Scientist: The target is a colicin immunity protein/pyocin immunity protein from Actinomycetes: MIESELRARCLELVHMIRSGAGSEEEGDRYFEELQRIKPNPNWADIMFYRFPDLSDEEVVEEGLAYRPMAL

The starting nanobody, numbered sequentially along its chain, is: QVQLVETGGGLVQAGGSLRLSCVASGGSISGLAMGWFRQAPGKERDFVAGISPGGSSTYYQDSVKGRFTISRDNAKNTVYLQMNSLKPEDTAVYYCKAVWLSRSSGGRFISVWGRGTLVTVSS

Folding the sequences together gives this model.
């Protein structure tokens, strides 16, 4: 899956999570997939808590920019 | 615990407008995704519209795009659904929903529903 396809999928997952459309189980599943594409301990804070005014596109950019310390 | 109460439902003629309100108590909605669902007689509860925690992103079922507008006023702890150009097929009980990721539940999604408000659109 190329980088543009991964970004598009992340945006779709963020849309589904932040719309509230899915069940609790579906939300958990979308979140698990998002963490598989890009492991990031801050996803929940970015999507719900840290910057409530972020658009879904900004959430994806912030989430994908995460870099683990000293690899 | 967040509790949700919907108001503003009623009987309206086709082509008319209604504004639904969802007032939250027992907690702030500022960190919550909020949405509206509807359930017509004999049907399952369907997504209508959603709004991100800060209000910067909104989401609509295709059948209501251009006619319905979701908004939120976090200072008033309230979410709105402005419904214009109403059609008989919009007749349903409308439910407000709050959704968030609970830190105390190990990061599990939690949802809370209102009790619903009836909207009847006559031809």
């Amino acid at each position: 899956m190329i980088e543009s396809e991964l970004r598009a999928r992340c945006l779709e997952l963020v849309h589904m999570i932040r719309s509230g459309a899915g069940s609790e189980e579906e939300g958990d599943r979308y979140f698990e997939e998002l963490q598989r594409i890009k492991p990031n301990p801050n996803w929940a804070d970015i999507m719900f808590y840290r910057f409530p005014d972020l658009s879904d596109e900004e959430v994806v950019e912030e989430g994908l920019a995460y870099r683990p310390m000293a690899l | 615990q967040v509790q949700l109460v919907e108001t503003g439902g009623g009987l309206v003629q086709a082509g008319g407008s209604l504004r639904l309100s969802c007032v939250a108590s027992g907690g702030s909605i500022s960190g919550l995704a909020m949405g509206w669902f509807r359930q017509a007689p004999g049907k399952e509860r369907d997504f209508v519209a959603g709004i991100s925690p800060g209000g910067s992103s909104t989401y609509y079922q295709d059948s209501v795009k251009g006619r319905f507008t979701i908004s939120r006023d976090n200072a008033k702890n309230t979410v709105y659904l402005q419904m214009n150009s109403l059609k008989p097929e919009d007749t349903a009980v409308y439910y407000c929903k709050a959704v968030w990721l609970s830190r105390s539940s190990g990061g599990r999604f939690i949802s809370v529903w209102g009790r619903g408000t009836l909207v009847t659109v006559s031809s």

Colleague: Every structure and effect here comes from computational prediction, not measurement.

Scientist: In the first round, binder Ile110 in CDR3 only grazes target Glu24. I'm worried Ile110 to Lys might wreck binding. Should I be?

Colleague: Yes, binding is predicted to worsen sharply, with no reliable pose. Lysine might seem a natural partner for glutamate, and so faint an original contact doesn't explain the loss.

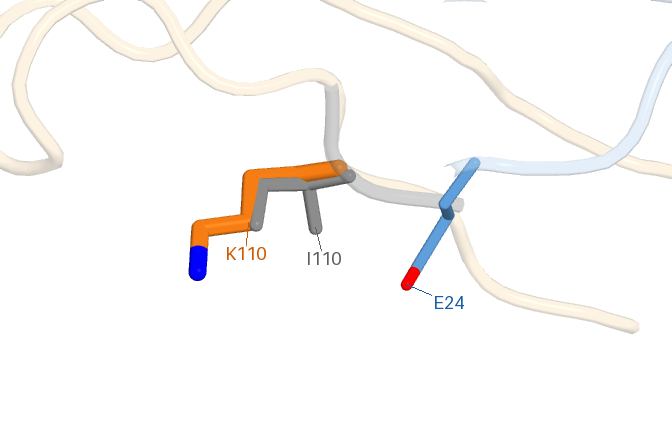
Ile110 to Lys near target Glu24, overlaid on the earlier pose, with the old side chain gray, the new one orange and target residues blue. Only one of the repeated predictions is pictured each time, with dashes for its possible hydrogen bonds; the text counts only contacts that most of the models share.

Scientist: Binder Ser56 in CDR2 hydrogen-bonds to the backbone of target Asp53, Leu54 and Ser55. If we introduced Ser56 to Tyr, should we expect improvement?

Colleague: No, expect a steep decline. No convincing complex emerges, perhaps because the ring is too bulky so close to the target loop.

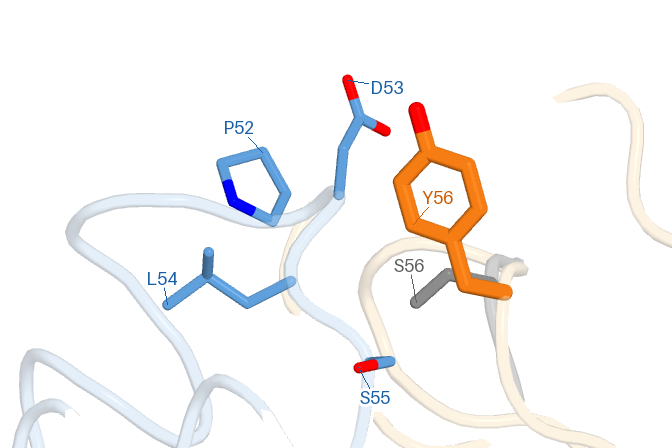
Ser56 to Tyr, overlaid on the earlier pose beside target Asp53, Leu54 and Ser55.

Scientist: Take that serine again, plus CDR3's Lys97, which hydrogen-bonds to the backbone of target Gly20 and Gly22. True or false: Ser56 to Lys with Lys97 to Arg would cost binding.

Colleague: True, predicted binding falls heavily and the pose becomes uncertain. Either larger side chain could disturb the fit against the target backbone, but we can't separate their effects.

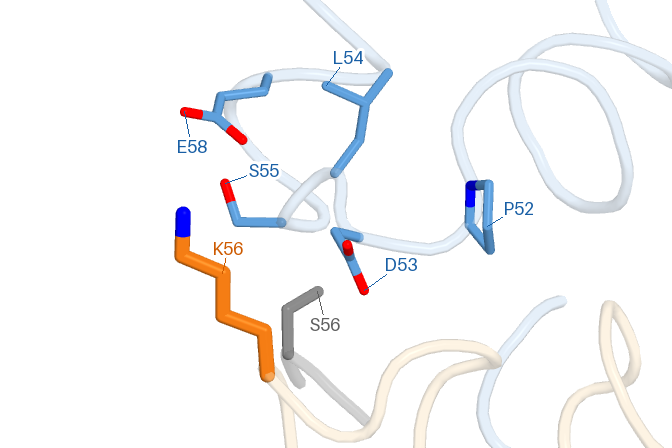
Ser56 to Lys, overlaid on the earlier pose near target Asp53, Leu54, Ser55 and Glu58.

Scientist: Binder Ala33 in CDR1 rests against target Arg18. Does the Ala33 to Ser variant hold on more tightly?

Colleague: Seemingly yes, in the prediction, and it becomes the reference. The added hydroxyl hydrogen-bonds to Arg18's backbone, probably anchoring CDR1 with little extra bulk. CDR2 also rearranges: Ser52, Gly54 and Gly55 gain hydrogen bonds to target Asp53, while Gly54 releases target Pro52 and Ser56 releases target Leu54 and Ser55.

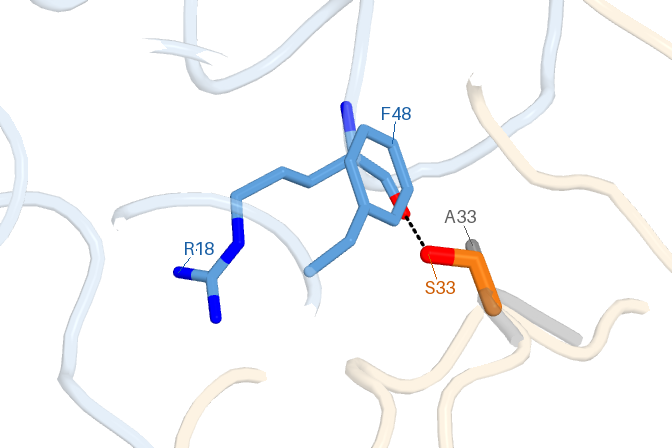
Ala33 to Ser, with target Arg18 and Phe48.

Scientist: Binder Gly54 now bonds to target Asp53 through its backbone. Would the Gly54 to Asn variant outcompete the reference?

Colleague: No, it is predicted to lose by a wide margin. Asparagine keeps that bond, packs against Asp53 and bonds to the backbone of target Arg50, but binder Ser56 loses its bond to Asp53's backbone. The turn may need glycine's flexibility more than it needs added contacts.

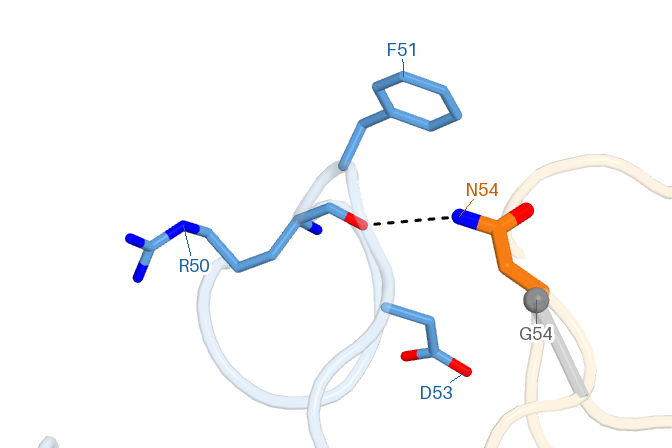
Gly54 to Asn, with target Arg50, Phe51 and Asp53.

Scientist: Binder Ser102 in CDR3 has no persistent contact with the target. Assess whether Ser102 to Gly damages binding.

Colleague: It does; predicted binding suffers badly, leaving no dependable pose. Contacts don't explain this, though glycine might loosen the loop between binder Leu101 and Arg103, which both engage the target.

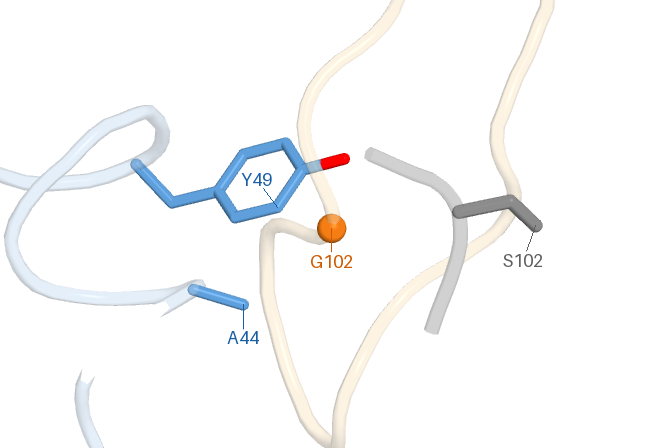
Ser102 to Gly, overlaid on the earlier pose near target Ala44 and Tyr49.

Scientist: Binder Ser33 has that hydrogen bond to target Arg18's backbone. Should I worry that Ser33 to His might wreck binding?

Colleague: Yes, binding is predicted to be much worse, with no settled placement. Histidine can form hydrogen bonds too, but its ring probably won't fit where alanine and serine did.

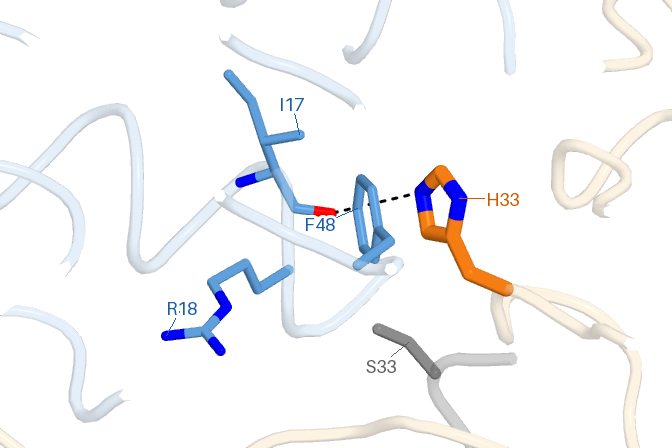
Ser33 to His, with target Ile17, Arg18 and Phe48.

Scientist: Binder Ser56 now lies against target Asp53, bonding to it through both backbone and hydroxyl. Should we expect Ser56 to Ala to improve things?

Colleague: Yes, improvement is expected, and this becomes the reference. Alanine keeps the backbone bond and packs against target Asp53 and Leu54. A small nonpolar group apparently suits this spot well enough to make the hydroxyl dispensable.

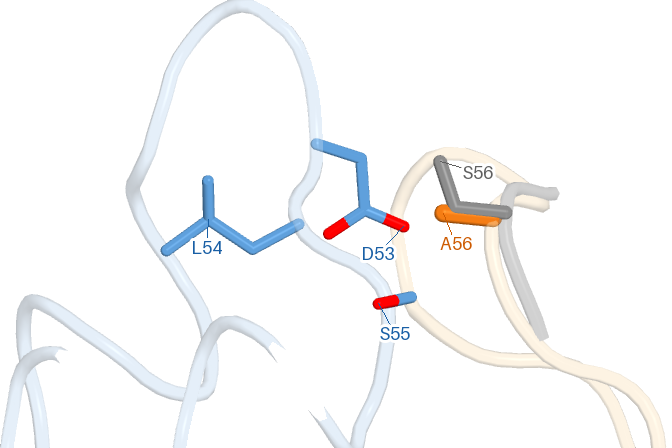
Ser56 to Ala, with target Asp53, Leu54 and Ser55.

Scientist: Back to binder Ile110, at the edge of target Glu24. True or false: Ile110 to Leu would cost some binding.

Colleague: False; predicted binding is retained at about the same level, so the reference stands. Leucine also just brushes Glu24, while neighboring binder Phe109 loses contact with target Phe31 and Phe48. Unlike lysine, leucine preserves the hydrophobic character, which may be what matters here.

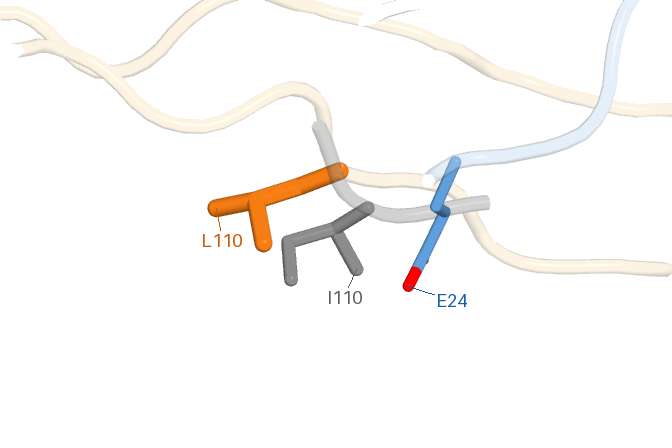
Ile110 to Leu, with target Glu24.

Scientist: Binder Ala56 sits against target Asp53 and Leu54. Does the Ala56 to Lys variant hold on more tightly?

Colleague: Seemingly not; its modelled grip loosens. Lysine keeps alanine's contacts, reaches target Ser55 and forms a salt bridge with target Glu58. An exposed salt bridge may not repay the cost of confining a long side chain, consistent with tyrosine's poor showing here.

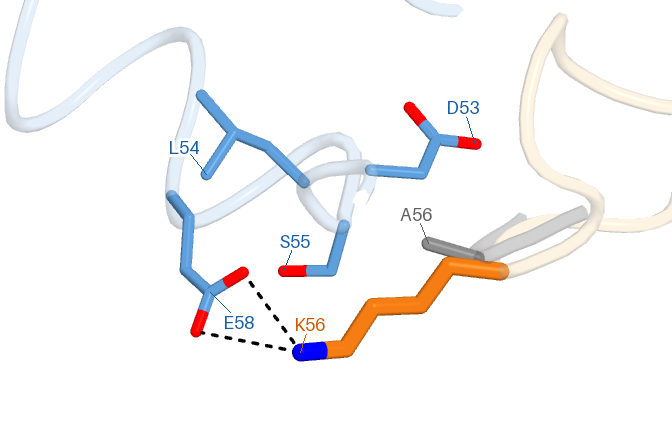
Ala56 to Lys, with target Asp53, Leu54, Ser55 and Glu58.

Scientist: Binder Gly31 in CDR1 skims target Phe48 and Tyr49, as Ile110 does target Glu24. Would Gly31 to Ser with Ile110 to Leu outcompete the reference?

Colleague: Yes, it is predicted to, and both substitutions carry forward. Ser31 packs against target Tyr49, while Leu110 still hardly meets Glu24. Binder Trp100 gains contact with target Phe48, and binder Phe109 picks up target Ser23 while leaving target Phe31 and Phe48. Since Leu110 alone made little difference, Ser31 is the likelier cause, perhaps by filling space beside the aromatic rings.

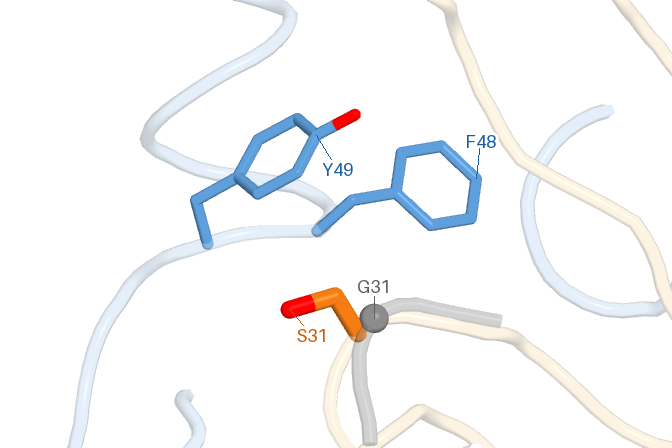
Gly31 to Ser, with target Phe48 and Tyr49.

Scientist: Binder Tyr59 in CDR2 lies against target Arg18, Ser19 and Asp56, hydrogen-bonding to the last. Binder Arg103 forms a salt bridge with target Asp45 and leans on target Tyr49. Assess whether Tyr59 to His with Arg103 to Val damages binding.

Colleague: It does; predicted binding suffers greatly. His59 bonds to target His15 and Asp56 and packs against His15 and Ser19, but leaves Arg18, which binder Ser33 now packs against. Val103 makes no lasting contact, and the new Trp100 and Phe109 contacts disappear. Losing the salt bridge is a plausible cause, but neither substitution is isolated.

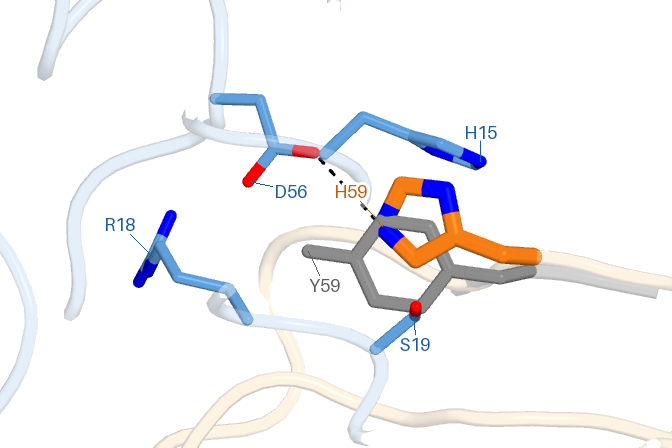
Tyr59 to His, with target His15, Arg18, Ser19 and Asp56.

Scientist: In the reference, binder Ser33 still bonds to target Arg18's backbone. Should I fear for binding with Ser33 to Ala?

Colleague: Yes, binding is predicted to drop steeply, with no trustworthy pose. Alanine supported a complex in the starting design, so the later substitutions may have made the binder more dependent on that hydroxyl.

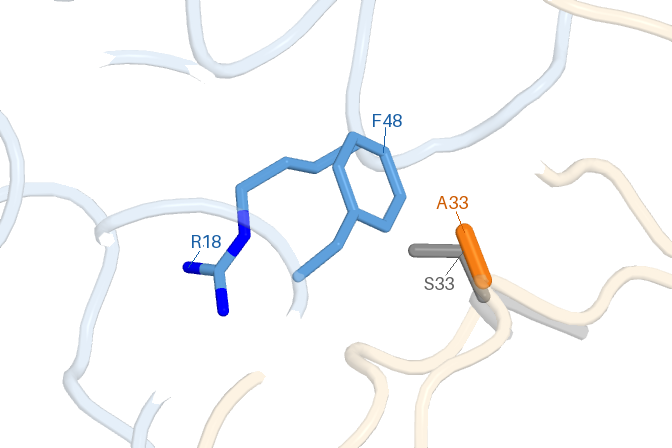
Ser33 to Ala, overlaid on the earlier pose beside target Arg18 and Phe48.

Scientist: Binder Arg108 in CDR3 only lightly touches target Asp28 and Glu32. With Arg108 to Ile, should we expect a better binder?

Colleague: No, expect a large decline and no well-defined complex. Those faint contacts explain little, but a positive charge may help near this acidic helix even without a steady salt bridge.

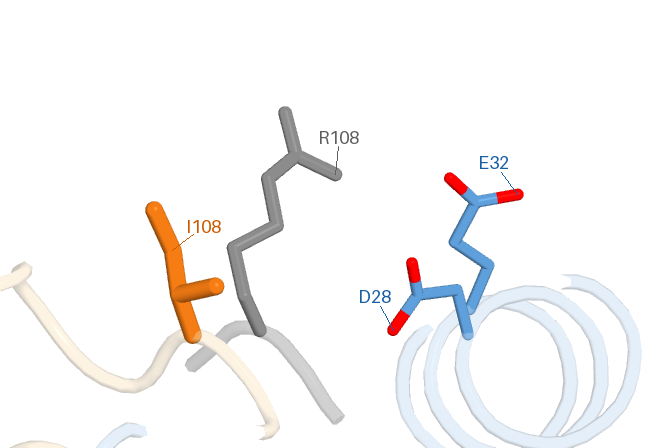
Arg108 to Ile, with target Asp28 and Glu32.

Scientist: Binder Phe109 covers target Ile17, Ser23, Glu24, Gly27 and Asp28, and its backbone bonds to Asp28. True or false: Phe109 to Met would cost binding.

Colleague: False; predicted binding is about unchanged, and the reference keeps phenylalanine. Methionine preserves all those contacts except the one with Ser23, suggesting that the site needs hydrophobic bulk but not necessarily a ring.

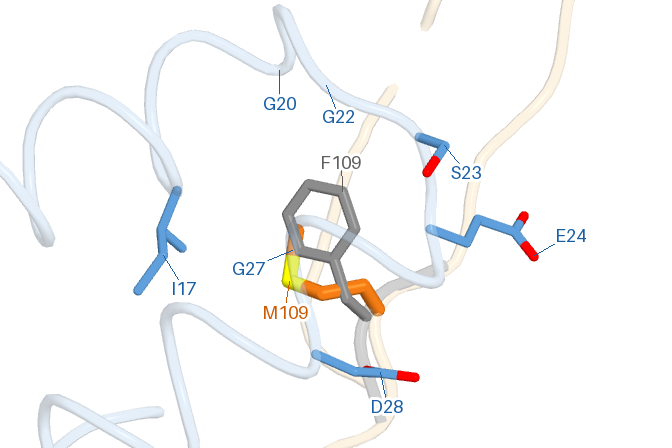
Phe109 to Met, with target Ile17, Ser23, Glu24, Gly27 and Asp28.

Scientist: Binder Gly107 in CDR3 makes glancing contact with target Asp28 and Phe31. Does the Gly107 to Ala variant hold on more tightly?

Colleague: Seemingly not; its modelled grip stays similar, so glycine remains. The methyl group settles against target Phe31, but probably buries too little surface to matter.

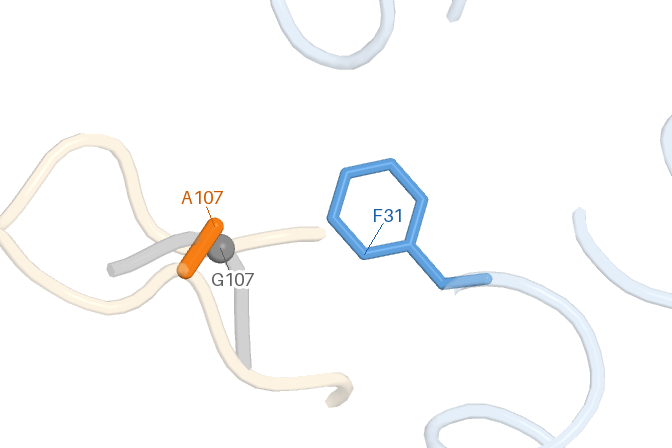
Gly107 to Ala, with target Phe31.

Scientist: Which design comes out best overall?

Colleague: The one carrying Gly31 to Ser, Ala33 to Ser, Ser56 to Ala and Ile110 to Leu. It is predicted to bind far better than the start, with a confidently modelled interface.

Its sequence is: QVQLVETGGGLVQAGGSLRLSCVASGGSISSLSMGWFRQAPGKERDFVAGISPGGASTYYQDSVKGRFTISRDNAKNTVYLQMNSLKPEDTAVYYCKAVWLSRSSGGRFLSVWGRGTLVTVSS

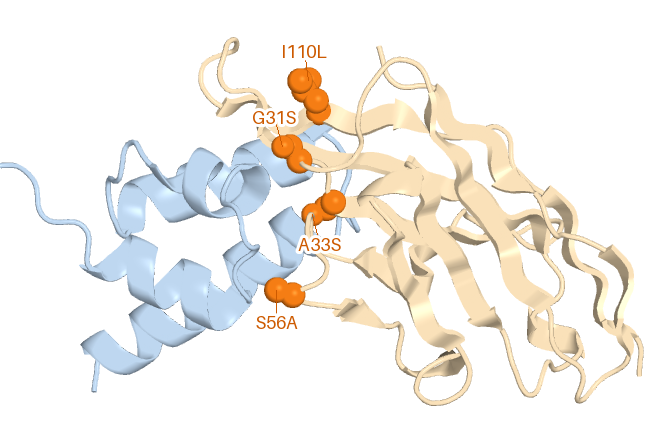
The final complex, with the target pale blue, the binder pale orange and side chains that differ from the start as orange spheres.

Scientist: So what does this target want from a binder?

Colleague: The predictions favor small residues in CDR1 and the CDR2 turn: serine at 33 for target Arg18's backbone, probably serine at 31 against target Tyr49, and glycine at 54 and alanine at 56 beside target Asp53.

They also favor hydrophobic packing from CDR3, with Trp100 and Leu101 on target Phe48, phenylalanine or methionine at 109 near target Ile17 and Gly27, and isoleucine or leucine at 110. Binder Lys97, Tyr59 and Arg103 supply polar anchors to the target's Gly20 and Gly22 backbone, Asp56 and Asp45 respectively, though none is changed alone.

The predictions argue against larger side chains at binder positions 33, 54 and 56, and against lysine at 56 or 110 despite the acidic target residues nearby. They also favor keeping binder Ser102 and Arg108, which seem to matter despite making little direct contact.